Designing a minibinder against ribosomal protein bS20

The binder covers a mostly helical surface of bS20, a small ribosomal subunit protein from a Bacillota bacterium. This surface includes isoleucines near the N terminus, a stretch rich in arginine and lysine, and a patch of leucine and alanines leading into a loop.

Target sequence: MANIKSQIKRIEVGERNNAHHSARKSETRTQVKKAELAIAAKNKEAAAVEVNKAISLLDKLSQDGIISTNSANRKKAHLQGELAAL

Starting binder, 94 residues: PPSFLDGLSEEQIKNIRKYFASKLEEYLKKVEDEEIKKLAKLLIKLVKKLSIKKFVKFMSENEKEVLDFLDELDDGDNEEKVIAFLEFFIEAIQ

Computed backbone of the complex, before any changes:
Amino acid sequence: MANIKSQIKRIEVGERNNAHHSARKSETRTQVKKAELAIAAKNKEAAAVEVNKAISLLDKLSQDGIISTNSANRKKAHLQGELAAL
Amino acid sequence: PPSFLDGLSEEQIKNIRKYFASKLEEYLKKVEDEEIKKLAKLLIKLVKKLSIKKFVKFMSENEKEVLDFLDELDDGDNEEKVIAFLEFFIEAIQ
């Protein structure tokens, strides 16, 4: 039986990206998802920590011109709004 | 390195399970592919039936894949990748 994790990796490798920008975007996406999961868990203290990490990475991507200021602000506002609703 | 699930209470883990199921339900509203709909509905059913202990095991063993999947559901456009994730998670639970 074919290894499904191998199939997912093969699909990902077939996508051609600028390695430096893709790695930083991927790191940031992962951290945003961690923040969203901490919020979903209703763990207010952990969510604040993970949201702050995500905001820092979004700011760095924006400062380096890898994502637009509008894109970064939209994602930050979403996370901050969700955190505040806890 | 420790999982983001470490130290969570049973209630907090139940909230994550609800969140995972809700993201799939939200994706179902916008997807038109019938195979994806069938697989997503099956995964939702399986996840809702899992005990907390089994859900934690599933999430911990597949953390990277789960995070990548959630990102693909939110911002991705690769249905082939979504199918691969769905099939993988369904087999991992059964």
């Amino acid at each position: 039986m074919a290894n499904i994790k191998s199939q997912i990796k093969r699909i990902e490798v077939g996508e051609r990206n600028n390695a430096h920008h893709s790695a930083r975007k991927s790191e940031t996406r992962t951290q945003v998802k961690k923040a969203e999961l901490a919020i979903a868990a209703k763990n207010k203290e952990a969510a604040a920590v993970e949201v702050n990490k995500a905001i820092s990475l979004l700011d760095k991507l924006s400062q380096d011109g890898i994502i637009s200021t509008n894109s970064a602000n939209r994602k930050k506002a979403h996370l901050q709004g969700e955190l505040a609703a806890l | 390195p420790p999982s983001f699930l470490d130290g969570l209470s049973e209630e907090q883990i139940k909230n994550i399970r609800k969140y995972f199921a809700s993201k799939l339900e939200e994706y179902l509203k916008k997807v038109e592919d019938e195979e994806i709909k069938k697989l997503a509905k099956l995964l939702i059913k399986l996840v809702k039936k899992l005990s907390i202990k089994k859900f934690v095991k599933f999430m911990s063993e597949n953390e990277k894949e789960v995070l990548d999947f959630l990102d693909e559901l939110d911002d991705g456009d690769n249905e082939e990748k979504v199918i691969a994730f769905l099939e993988f998670f369904i087999e991992a639970i059964q």

Nothing here is measured in a laboratory: the structures are computed, and each effect is judged from a predicted interface.

At the start, the binder's helix 1 lies by target A41, helix 3 runs along target R29 to L37, and helix 4 meets target I4 and I11. Each mutant is made from the best design so far, called the template, and is compared with it. Swaps always refer to binder residues.

The first mutant combines E87K and F88Y in helix 4, and the pair is predicted to be tolerated. Where F88 meets only target I4, the tyrosine also reaches M1, K5 and I8, and hydrogen bonds to K5. The new lysine just grazes I4. These added contacts bring no clear benefit, and the starting design remains the template.

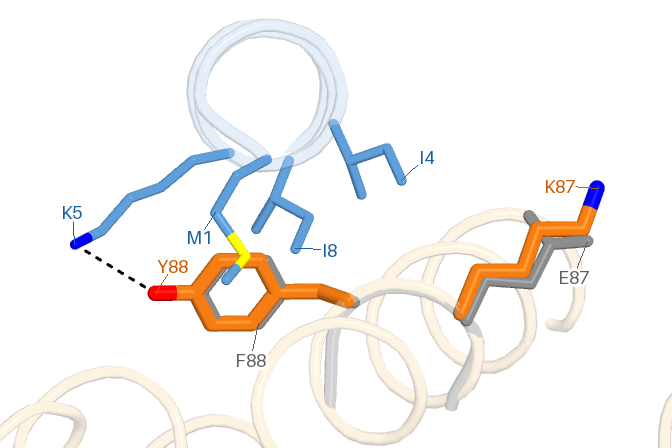
F88Y and E87K near target M1, I4, K5 and I8, with old side chains gray, new ones orange and target residues blue. These views use one predicted model apiece and draw its polar contacts as dashes; the text counts only contacts that most of the models share.

E32K reverses a charge in a binder loop and leaves the modelled interface about the same. Neither side chain has a steady contact with the target, which probably explains the indifference. The swap is not kept.

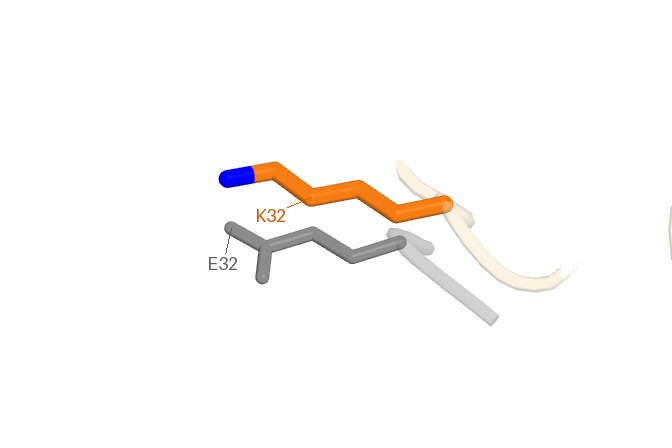
E32K, with no target residue close enough to be drawn.

With L67F in helix 3, predicted binding is essentially unchanged. Leucine rests against target K33, K34 and L37, whereas phenylalanine rests against T30, K34 and L37. Lysine has a long hydrocarbon stem, so either side chain can find nonpolar surface here. The template keeps leucine.

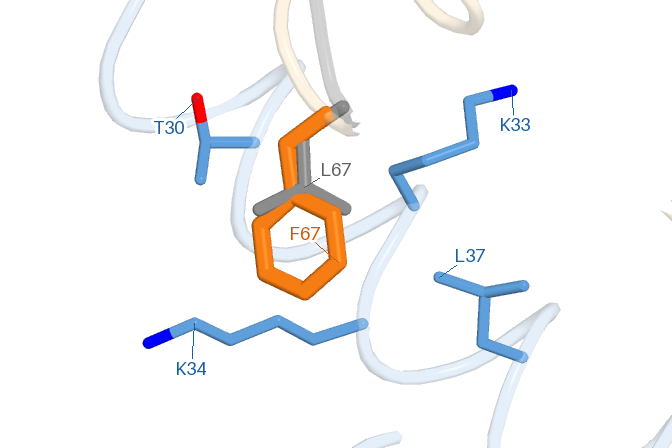
L67F beside target T30, K33, K34 and L37.

The mutant carrying I16V and D71G is a far better predicted binder and becomes the template. In helix 1, valine touches target A41 just as isoleucine does. In helix 3, glycine gives up the aspartate's salt bridge to target R29 and only brushes R29 and K33. Binder E72 now pairs with R29 instead, L67 reaches target T30, and Q12 hydrogen bonds to the backbone of target K42. Removing a side chain may let the helix settle more favorably, but this mutant cannot apportion the gain between its swaps.

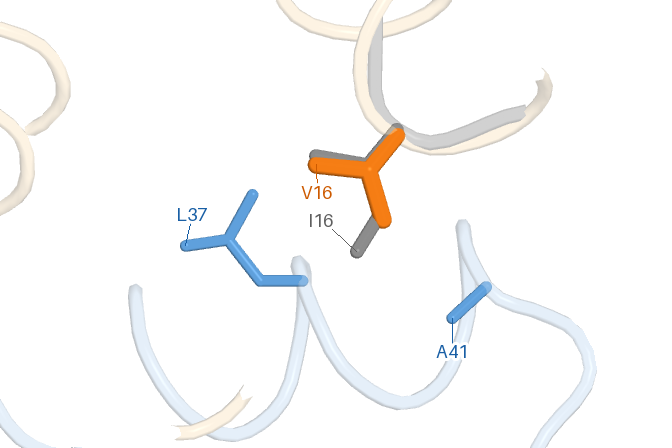
I16V near target L37 and A41, with the old binder laid onto the new pose.

D75R, in helix 3, is predicted to be severely damaging. The aspartate lies at the fringe of target R29, K33 and K75, all positive. Arginine presses a like charge against R29, so repulsion is the likely cause, perhaps aided by bulk. Even a residue with faint contacts can be a costly place for a change of charge, and the swap is dropped.

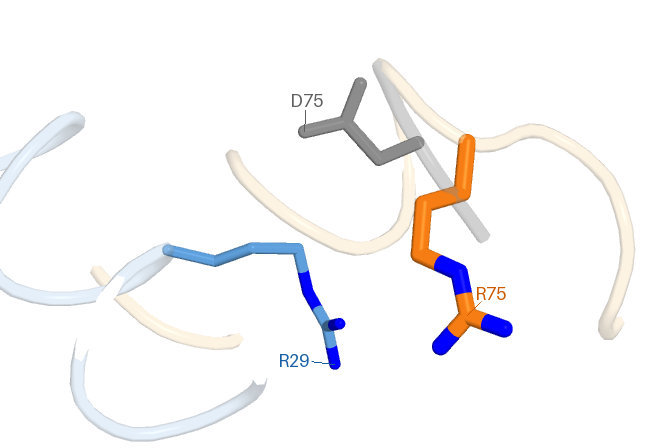
D75R beside target R29, with the old binder laid onto the new pose.

When G71D is paired with D75Q, the modelled interface deteriorates. Aspartate 71 lies against target R29 and K33 and regains its salt bridge to R29, while binder E72 loses its own. The neutral glutamine at 75 only skims R29. Either the side chain at 71 or the missing charge at 75 could be responsible, and neither swap is kept.

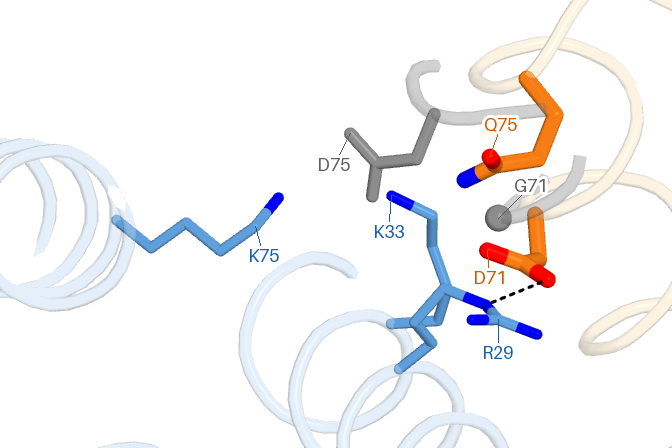
G71D and D75Q with target R29, K33 and K75.

D74Y and K81T together give a far poorer predicted binder. In the template, D74 in helix 3 forms a salt bridge with target K33, and K81 in helix 4 sits near the like charge of target R29. The mutant cannot be placed reliably on the target, so its contacts are unknown. Trading a charge pair for a bulky ring is a plausible cause, though the threonine may contribute. The template stands.

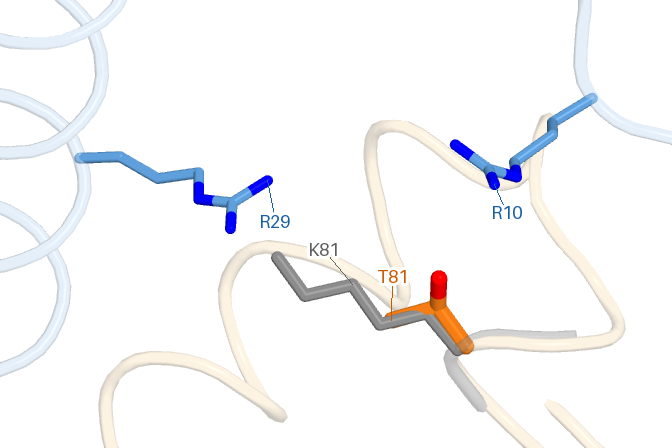
K81T near target R10 and R29, with the mutant laid onto the earlier design's pose.

The helix 4 swaps E79Y and E80D make little difference to predicted binding. Position 79 has no steady target contact with either side chain, and the aspartate at 80 gains only a glancing one with target I11. Binder K81 picks up a salt bridge to target E15, without evident benefit. Both swaps are left behind.

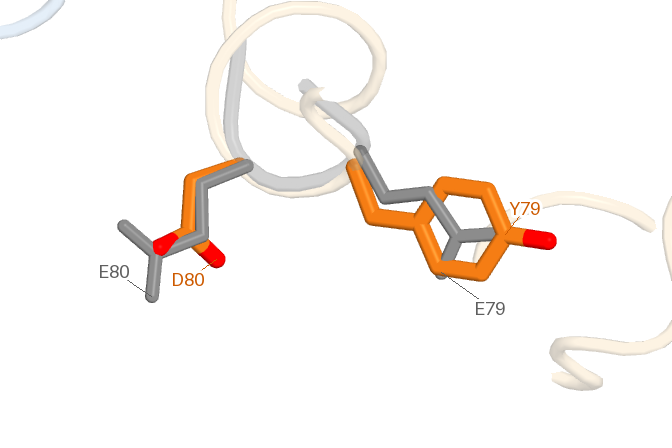
E80D and E79Y, with the old binder laid onto the new pose and no target residue close enough to be drawn.

With L8F and N15Q, the design is predicted to bind more tightly, and this mutant becomes the template. Leucine 8, in the binder's N-terminal loop, touches only target N43, but phenylalanine spreads across A38, A41, N43 and A46. Small alanines leave room for a broad ring to lie close. Position 15, in helix 1, touches A41 before and after. Nearby, binder V16 reaches target L37 as L67 and L70 leave it. The ring is an attractive explanation, although this comparison alone does not isolate it.

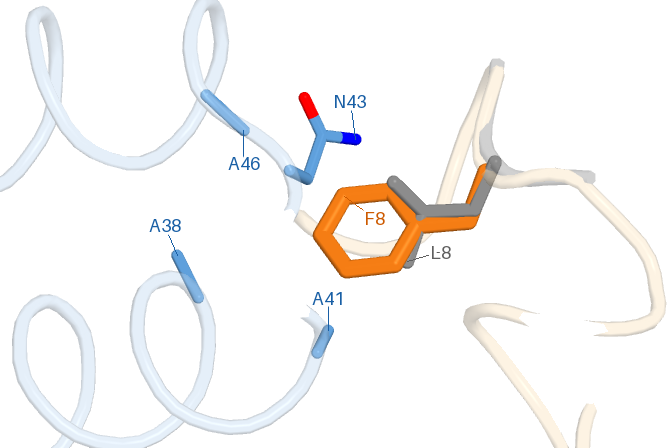
L8F among target A38, A41, N43 and A46, with the old binder laid onto the new pose.

Combining F4S with Y19W leaves the modelled interface roughly level. In the N-terminal loop, serine keeps the phenylalanine's contact with target K34 but loses L37. In helix 1, tryptophan extends the tyrosine's contact with target A40 to E36 and L37, and binder F8 also reaches L37. A loss and a gain of nonpolar contact may cancel, or both may be minor. The template is unchanged.

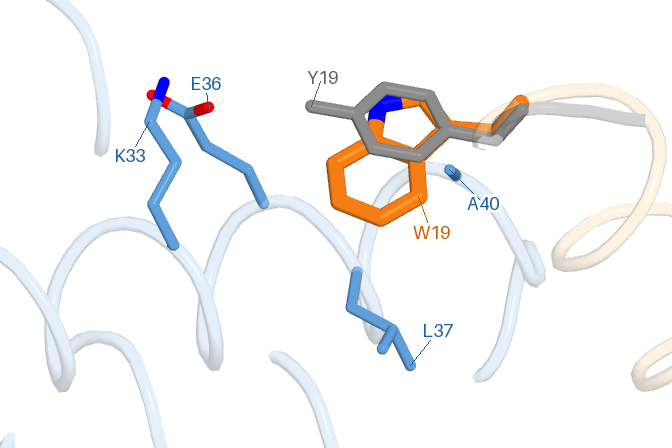
Y19W near target K33, E36, L37 and A40.

D68N, in helix 3, is predicted to be tolerated. The aspartate has a salt bridge and a backbone hydrogen bond with target R29, but also lies near the like charge of target E12. Asparagine makes only light contact with S26, R29 and T30. Removing the charge may shed attraction and repulsion in similar measure. Aspartate stays.

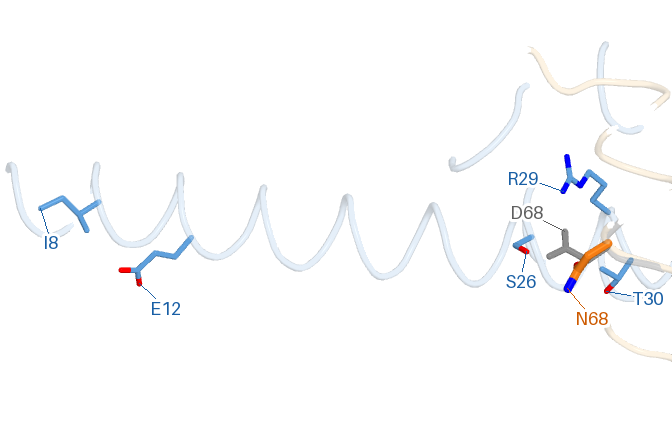
D68N with target I8, E12, S26, R29 and T30.

The mutant with K64E and A84I is predicted to bind more weakly. In helix 3, position 64 goes from no steady contact to a salt bridge with target K5. In helix 4, alanine 84 touches only target Q7, while isoleucine adds I4, I8 and I11. Both changes look appealing, so the new contacts do not explain the decline. Neither is carried forward.

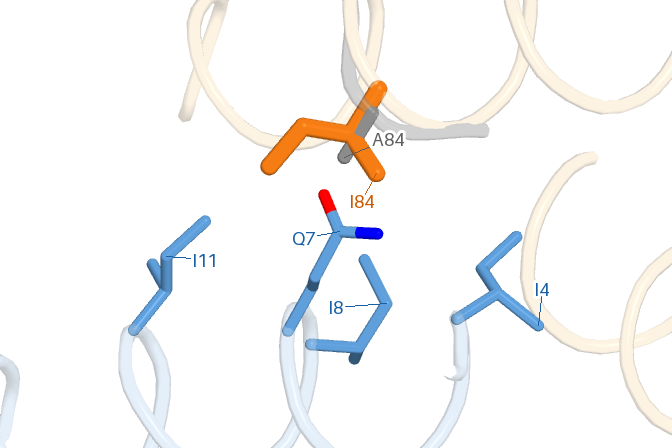
A84I, from the double mutant, against target I4, Q7, I8 and I11.

A84I on its own also makes a poorer predicted binder, so it is enough to cause a decline without K64E. Isoleucine again reaches beyond target Q7, here to I4 and I8. In both mutants, binder V16 loses target L37 while L70 gains it. The larger side chain may shift the binder's seating at a cost elsewhere, and the template retains alanine.

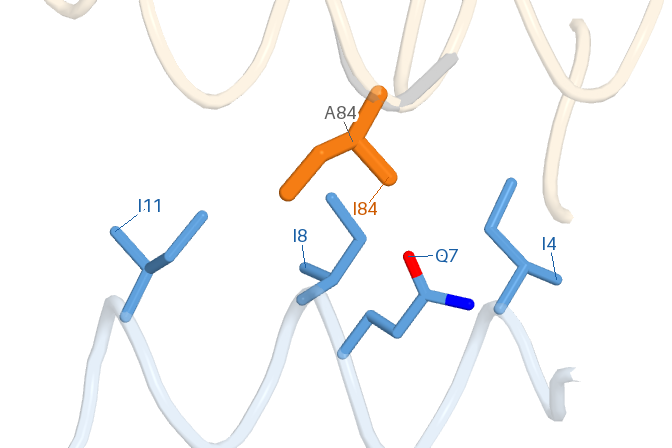
A84I alone, against target I4, Q7, I8 and I11.

Q15N restores the starting residue in helix 1, and the modelled interface improves. Both amides touch target A41, but the shorter asparagine also hydrogen bonds to its backbone, which suggests that its length suits the gap. This mutant becomes the template. It differs from the template that preceded L8F and N15Q only by F8, so the phenylalanine can now be credited with a predicted gain of its own.

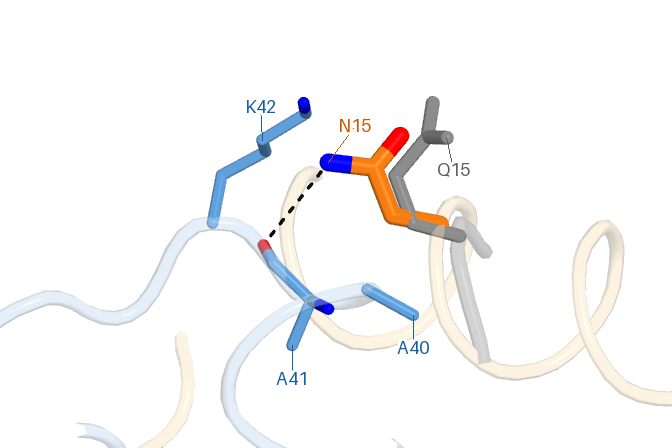
Q15N beside target A40, A41 and K42.

G71D together with D74E is predicted to be damaging. Glycine's backbone hydrogen bond with target R29 gives way to an aspartate salt bridge, and binder E72 again loses R29. Glutamate at 74 preserves the salt bridge to target K33. Both mutants that restore D71 fare worse, which casts suspicion on it, though it never changes alone. The swaps are discarded.

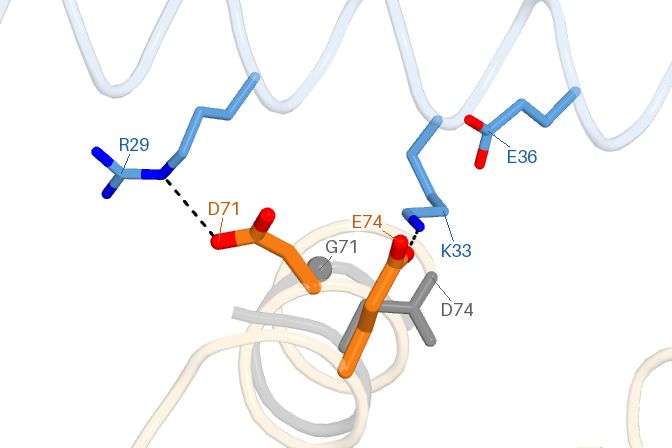
D74E and G71D with target R29, K33 and E36.

With L70H in helix 3, the design is predicted to bind more weakly. Both side chains lie against target K33, and binder D75 even gains a salt bridge to that lysine. The contacts offer no clear reason, though polar histidine may suit the lysine's hydrocarbon stem less well. Leucine is retained.

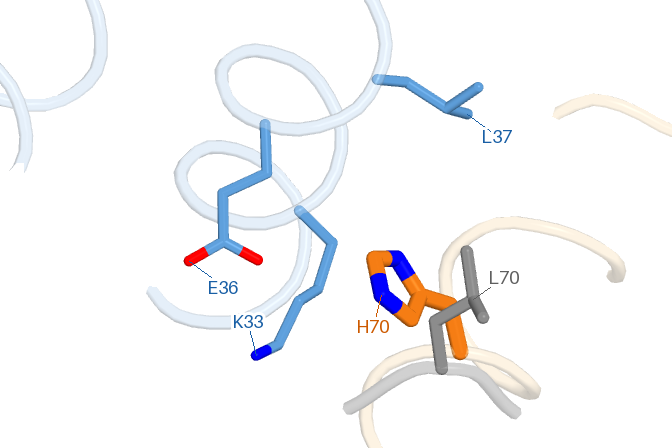
L70H near target K33, E36 and L37.

Pairing D74E with K81V has no appreciable effect on predicted binding, and the template stays. Glutamate maintains the salt bridge to target K33. Valine loses the lysine's contact with target I11 and its salt bridge to target E12, but also removes a like charge near R29, which binder D75 now pairs with. This tolerance points, without proof, to G71D and D74Y as the harmful partners in their earlier double mutants.

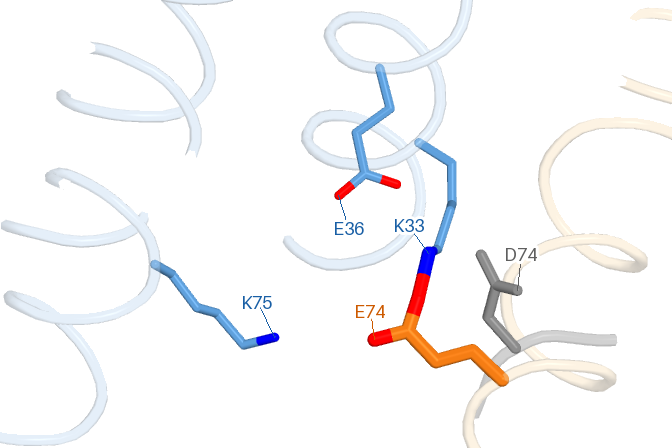
D74E with target K33, E36 and K75.

The modelled interface deteriorates with E65K and L67V, both in helix 3. Glutamate 65 brushes target I4 and K5, whereas lysine has no steady contact. The shorter valine at 67 keeps target T30 and K33 but loses K34. Binder L70 also loses K33, and E72 loses R29. Reduced reach at 67 or the reversed charge near K5 could be responsible, and both swaps are dropped.

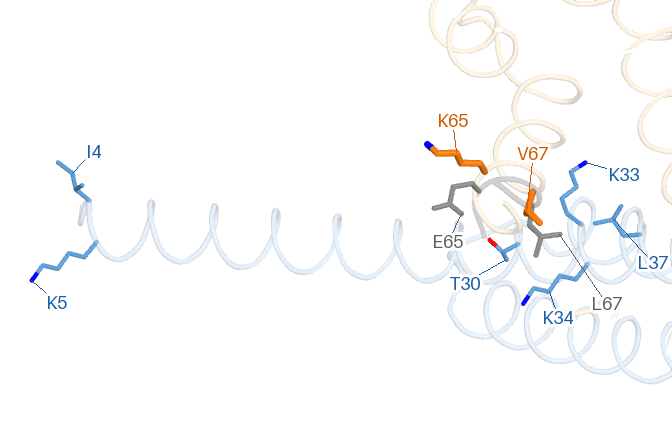
L67V and E65K with target I4, K5, T30, K33, K34 and L37.

The best design overall is the template produced by Q15N. It differs from the start by L8F, I16V and D71G, has a confidently modelled interface, and is predicted to bind far more tightly.

Final binder: PPSFLDGFSEEQIKNVRKYFASKLEEYLKKVEDEEIKKLAKLLIKLVKKLSIKKFVKFMSENEKEVLDFLGELDDGDNEEKVIAFLEFFIEAIQ

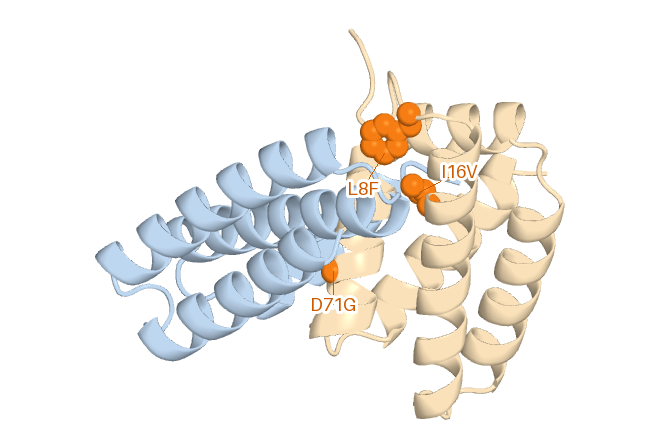
The whole final complex, with the target pale blue, the binder pale orange and the side chains that differ from the start as orange spheres.

Around target L37 to A46, the predictions favor an aromatic ring at binder position 8 and an asparagine at 15 that bonds to the backbone of A41, with V16 alongside. Along target R29 to K34, they favor leucine or phenylalanine at 67, leucine at 70 and glycine at 71, although the case for glycine rests on paired swaps. Acidic binder residues complement this positive stretch: E72 pairs with R29, aspartate or glutamate at 74 pairs with K33, and D75 lies nearby. Against the target's N-terminal helix, binder F85 and F88 cover I8 and I4, and alanine is preferred to isoleucine at 84.

The predictions argue against arginine at 75, histidine at 70 and isoleucine at 84, and less directly against aspartate at 71 and tyrosine at 74. They favor side chains whose size and charge match the local surface, since extra contacts or salt bridges alone often bring no predicted gain.